# Fitting a minibinder to the tail end of gluconokinase

How does a small protein hold on to a surface made mostly of short side chains? Our site on gluconokinase from the Terrabacteria group consists of a strand, the final helix and adjoining loops. Rich in alanine, valine, serine and threonine, it presents a mix of small greasy patches and polar groups that must trade water for a partner.

Target sequence: MTDHDVLPPVLVMGVSGSGKSTIGQALADALAEQGQPSTFVDADDLHPGANKEKMRQGTPLTDEDRWPWLDACAARIAEVQASGHRCVMANSALKRAYRDRLRSAAPDLVIAFLDGSHDLIAERQAHRHHEYMPSSLLDSQFATLERPQPDETVVAVSIEGSVDDTVATITSALAVTSG

Starting minibinder: SHVAEMVRRGRVRYRTRVRGTDVVITLRREPTDDPDIFKVTLQVDGFRTNDVLRDIGRVIFRDLRRLGFRPTISGAKKLSSTSQQFSLYVTRLR

Structure prediction before any mutation:
């Protein structure tokens, strides 16, 4: 019944290597355990074929390449919400314009920003892969990141703790904002 | 209200009971570079406070709005097993 709103969708945002998919899936599971049916969506799965081909070839995506993808993300959020499930989407969303595009289609979207230092993320990536990751790749991610401004609804959450600690902090923040 | 006291004095700390859960709430305000925006730190202390965070947030946000402000959550941090902290940007409405 579309007259009764499911709780607002959640975007798990952050640089590559911050744990968006792991935390996003765990968050969806935790919300479901709390009685909020939830669906995890990885935004990378929603790229159109043209974008996937560019990525396969090593060609960087432009913002123009991203607009159709961001529209597909917004449509998927709406579809999940219409099904009665709370959407939890992992999406880097590093530029303000990308977040604004998503919010124009999903105005009650809550963004949880996985906030970790360059060094912390680099260390975790190296440990997980048993190799040192080149800092230039992570540098590019941080250079692209447009940190949230006070006029945005973006909740910064430290990832210094465990996945469980990070998820618990996100659920606590979601609860405080529900009013 | 306690929120009004925080706005006037810069800080308030009080005990309350929400649906059977005892909590201690601390609110502090700090200026930002924008004179129309201040930062509020909401600290919630107690056992099993997760069950009542929605109720606490609803009251705090409602009271801020009634005083002519627009609150937006900007951060969250777990300080210990019994202490949680939330950061808000609070914008004065014209």

All structures and changes in binding here are a computer model's predictions, with nothing measured.

The binder has 94 residues, so positions from 150 upward always belong to the target. At the start, the binder's fourth strand pairs with the target backbone at A156, while its second helix and fifth strand meet the target helix. Each mutant is compared with the parent, the best design up to that point.

## 1. I37R

Problem: Binder I37, on the third strand, only grazes target P150. What does a longer, charged arginine do here?

Solution: The mutant outperforms the parent in silico and takes its place. R37 rests against P150, probably thanks to its reach. Elsewhere, binder N50 gains a hydrogen bond to T171, N50 and R54 settle against A175, and I73 loses V176. The benefit may therefore come partly from a shift across the interface.

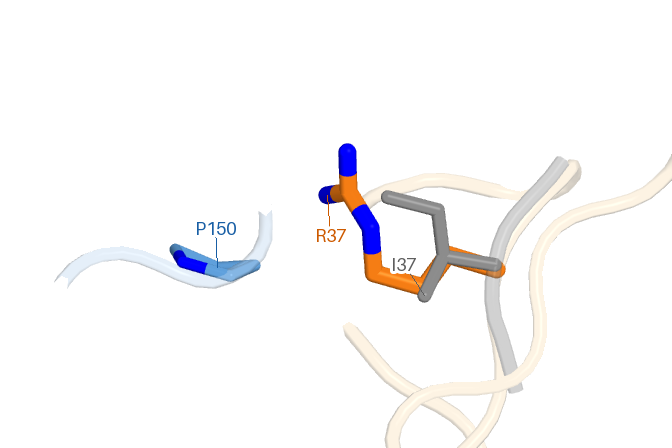
I37R beside target P150, with the old side chain in gray, the new one in orange and the target in blue. Throughout, dashed lines are the polar contacts of just the one model drawn; a bond that most other predictions lack is treated as absent in the text.

## 2. L53Q

Problem: Binder L53, on the second helix, lies against target S172. Can polar glutamine serve beside that serine?

Solution: By the score, the mutant is far inferior. Q53 only brushes S172, A175 and V176. The likely cost is trading a fitted hydrocarbon for an amide that finds no hydrogen-bond partner on the target.

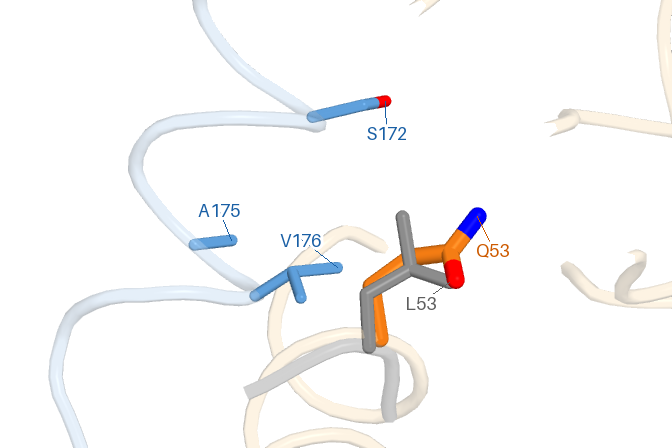
L53Q with target S172, A175 and V176.

## 3. A76S

Problem: Binder A76, on the fourth strand, forms a backbone hydrogen bond with target A156. What happens when its methyl group acquires a hydroxyl?

Solution: The mutant underperforms badly in silico, and the model cannot place it reliably on the target. Serine has the same backbone groups, so the trouble presumably lies in fitting a larger, polar side chain next to the paired strands.

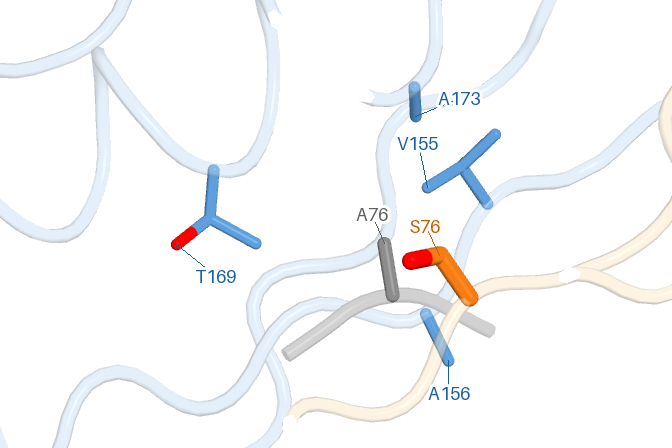
A76S with target V155, A156, T169 and A173.

## 4. Y89T

Problem: The ring of binder Y89, on the fifth strand, leans on target P150. How does threonine, a smaller residue common in strands, compare?

Solution: It is inferior by the score. T89 keeps only a glancing contact with P150. Aromatic faces often stack well against proline, and threonine is probably too short to replace that surface.

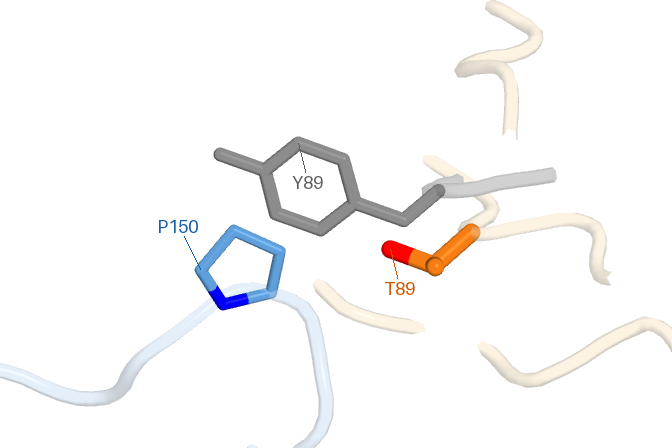
Y89T beside target P150.

## 5. R54H

Problem: Binder R54, on the second helix, lies against target A175 and hydrogen-bonds to S178. Can histidine do these jobs?

Solution: This mutant underperforms the parent by a wide margin in silico. H54 touches S178 and G179 but lacks the hydrogen bond. Binder N50 also loses T171 and A175, and binder K78 loses its salt bridge to D165. Arginine's length and polar tip may help seat the wider interface.

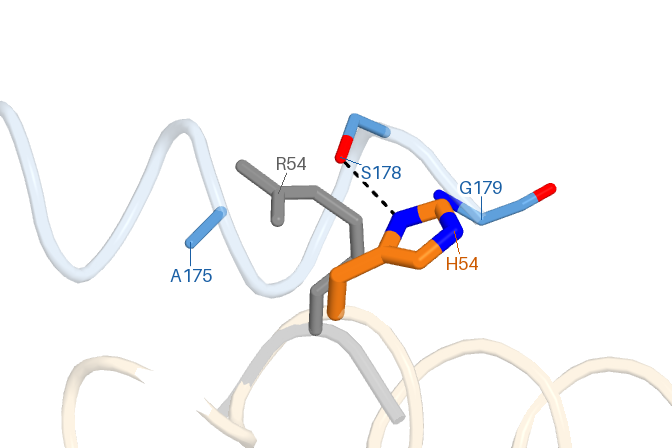
R54H with target A175, S178 and G179.

## 6. Q85E

Problem: Binder Q85, on the fifth strand, has no lasting contact with the target. Does a negative charge there matter?

Solution: The mutant is superior by the score and becomes the parent, now carrying I37R+Q85E. E85 makes no lasting target contact either, so the contacts do not explain the gain. An effect on the arginine-rich binder's charge balance is one guess.

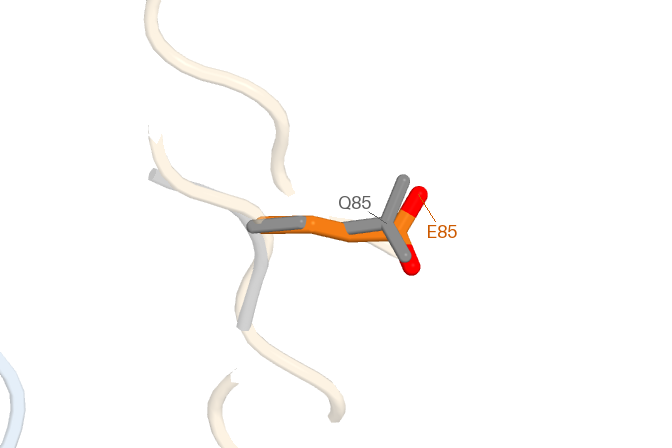
Q85E, with no target residue close enough to be drawn.

## 7. I73L

Problem: Binder I73, on the fourth strand, nestles against target V155, A173 and T177. What changes if its side-chain branch moves outward by one carbon?

Solution: The score is essentially level, and the parent keeps isoleucine. L73 retains those neighbors and adds V176. This patch seems to accept either hydrocarbon shape, and the added contact brings no clear predicted benefit.

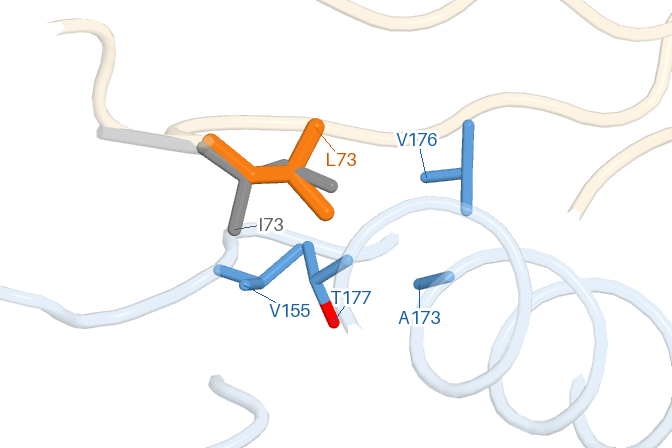
I73L with target V155, A173, V176 and T177.

## 8. F61Y

Problem: Binder F61, on the second helix, lightly touches target V176 and T177. How does a hydroxyl on its ring fare?

Solution: The mutant is far inferior by the score, with no dependable binding arrangement. The hydroxyl may be crowded or cut off from water, either at the interface or within the binder. Light contact does not necessarily mean spare room.

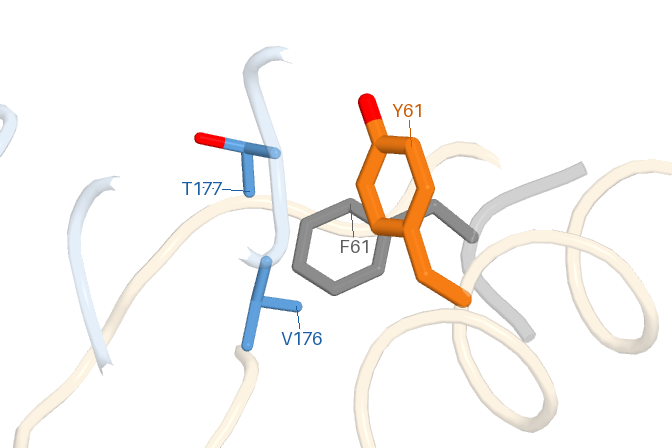
F61Y with target V176 and T177.

## 9. F86L

Problem: Binder F86, on the fifth strand, covers target S172, A173 and V176. Is leucine a suitable hydrophobic substitute?

Solution: In silico, the mutant underperforms severely, and its position on the target becomes uncertain. The broad ring probably fills space over the short target side chains that leucine cannot.

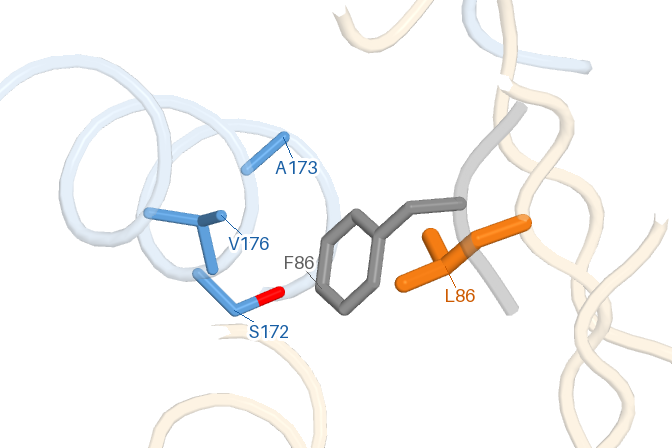
F86L with target S172, A173 and V176.

## 10. G57A

Problem: Binder G57, on the second helix, makes faint contact with target V176. Alanine generally favors helices more than glycine does, so what does it do here?

Solution: The score rates it far inferior, and the model settles on no convincing complex. Glycine likely lets the helix approach V176 so closely that even a methyl group intrudes.

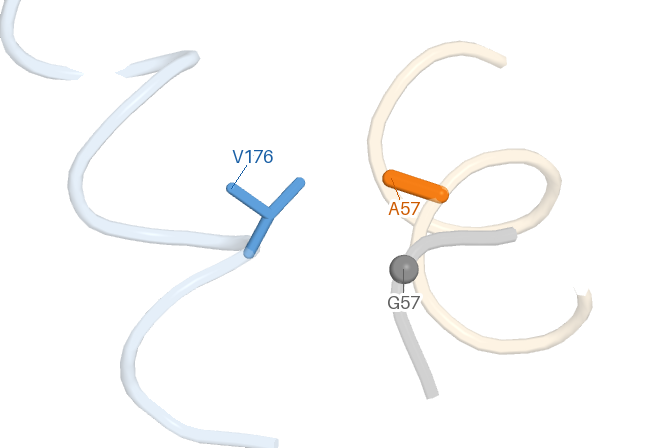
G57A beside target V176.

## 11. T72H

Problem: Binder T72, on the fourth strand, sits against target T153. What does histidine make of this loop?

Solution: Mutant and parent perform about equally in silico, so threonine stays. H72 keeps the T153 contact and hydrogen-bonds to the backbone of P150 and E152. Those bonds may simply replace ones made with water, leaving little net gain.

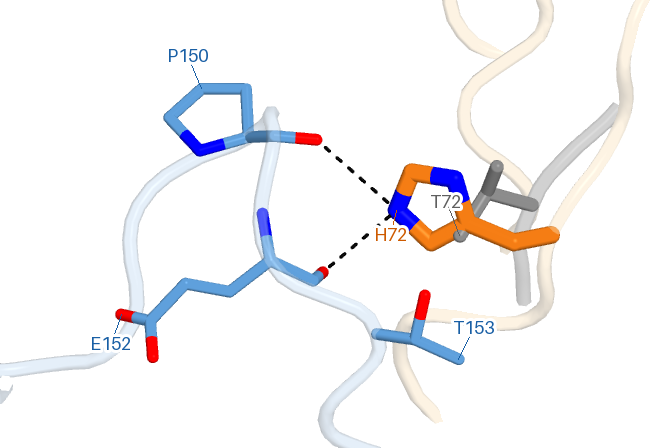
T72H with target P150, E152 and T153.

## 12. G75F

Problem: Binder G75, on the fourth strand, skims target V155 and A156. What comes of placing an aromatic ring here?

Solution: The mutant underperforms in silico. F75 does press against A156, but its bulk may disturb the backbone pairing made by binder S74 and A76 on either side.

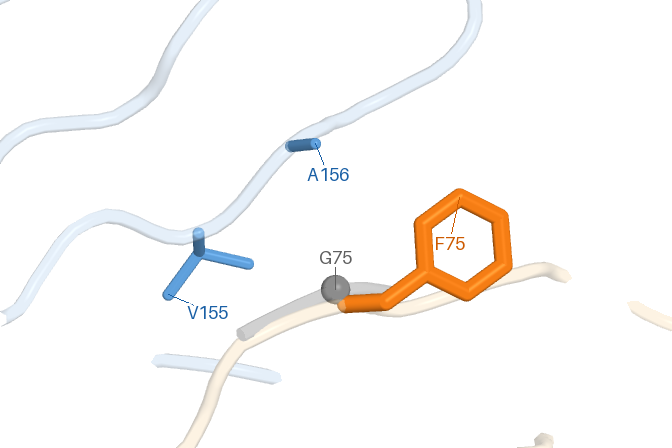
G75F with target V155 and A156.

## 13. A76T

Problem: Binder A76 still bonds to the backbone of target A156. Does threonine, with its preference for strands, suit this position?

Solution: It proves far inferior by the score and yields no trustworthy docked structure. Serine and threonine both add bulk and a hydroxyl. Together they suggest a tight, nonpolar spot, though they cannot separate the effects of size and polarity.

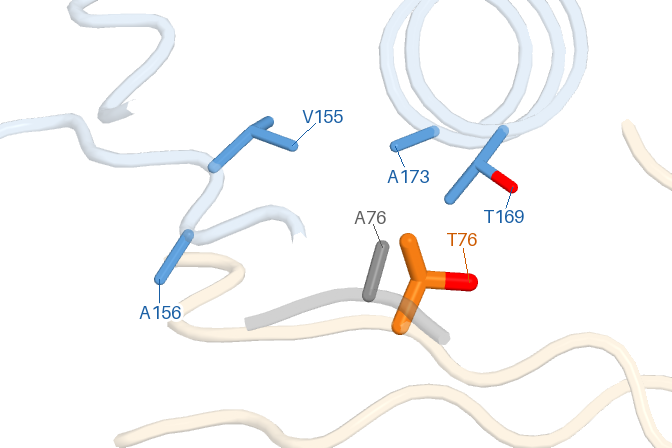
A76T with target V155, A156, T169 and A173.

## 14. G57R

Problem: Binder G57 is just within touching distance of target V176. How does a long, flexible arginine behave in its place?

Solution: The mutant underperforms heavily in silico, again without a reliable placement. Arginine can bend, but its first carbon sits where alanine's methyl does. Both results point to a lack of room for a side chain.

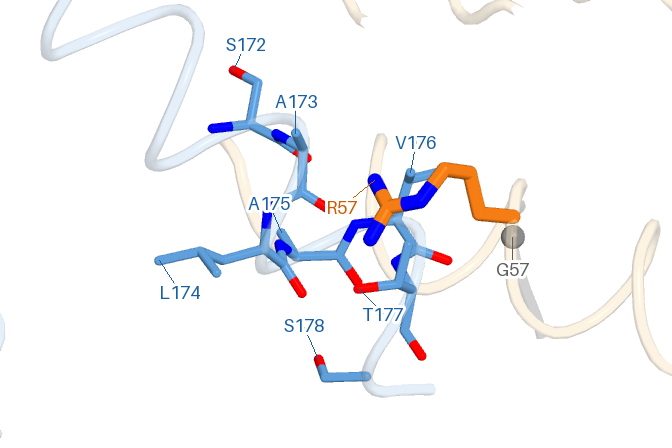
G57R laid onto the parent's pose, with target residues S172 through S178.

## 15. Q84M

Problem: Binder Q84, on the fifth strand, touches target S172 and hydrogen-bonds to it. What follows when nonpolar methionine replaces the amide?

Solution: This mutant outperforms the parent in silico and is carried forward. M84 gives up the hydrogen bond but lies against both T169 and S172. Its flexible chain plausibly fits the helix surface while avoiding the cost of stripping water from an amide. Binder N50 still supplies a hydrogen bond to S172.

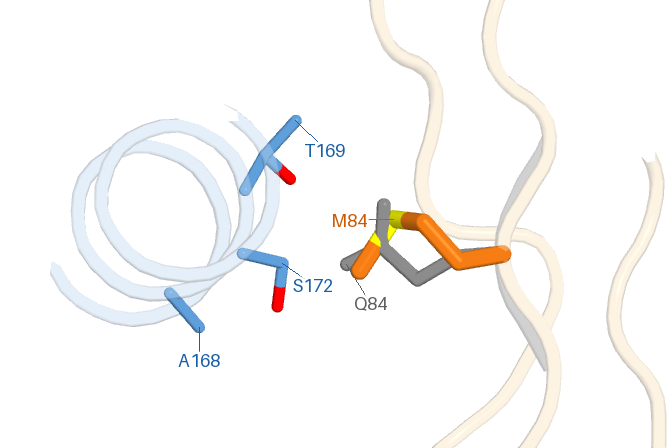
Q84M with target A168, T169 and S172.

## What this target wants

The best design is I37R+Q85E+Q84M. It is far superior to the start by the score, and the model is confident in its interface.

Final sequence: SHVAEMVRRGRVRYRTRVRGTDVVITLRREPTDDPDRFKVTLQVDGFRTNDVLRDIGRVIFRDLRRLGFRPTISGAKKLSSTSMEFSLYVTRLR

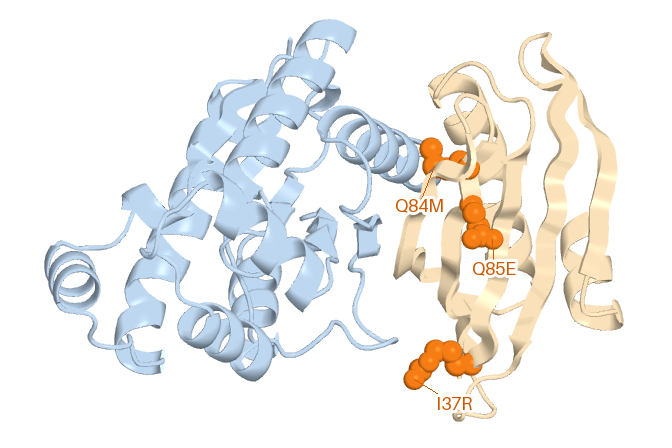
The final complex, with the target in pale blue, the binder in pale orange and the changed side chains as orange spheres.

The predictions favor a close fit between backbones. Binder S74 and A76 pair with target A156, and small residues do best at the tight spots: alanine at 76 and glycine at 57 and 75.

Around these, the model prefers well-shaped nonpolar side chains. Binder F86 covers target S172, A173 and V176, while L53 meets S172 and M84 spans T169 and S172. Position 73 accepts isoleucine or leucine against V155, A173 and T177, and position 61 favors phenylalanine over tyrosine.

At the edges, the predictions favor reach, with binder R37 and Y89 against target P150 and R54 bonding to S178. Binder N50 bonds to T171 and S172, K78 pairs with D165, and R58 touches G179, though none of these was swapped. Position 72 tolerates threonine or histidine, and E85 is favored for reasons that remain unclear.

For predicted binding, avoid enlarging binder positions 57, 75 and 76, adding polarity at 53 or 61, and shrinking 54, 86 or 89. An extra contact or hydrogen bond is not enough by itself to improve the prediction.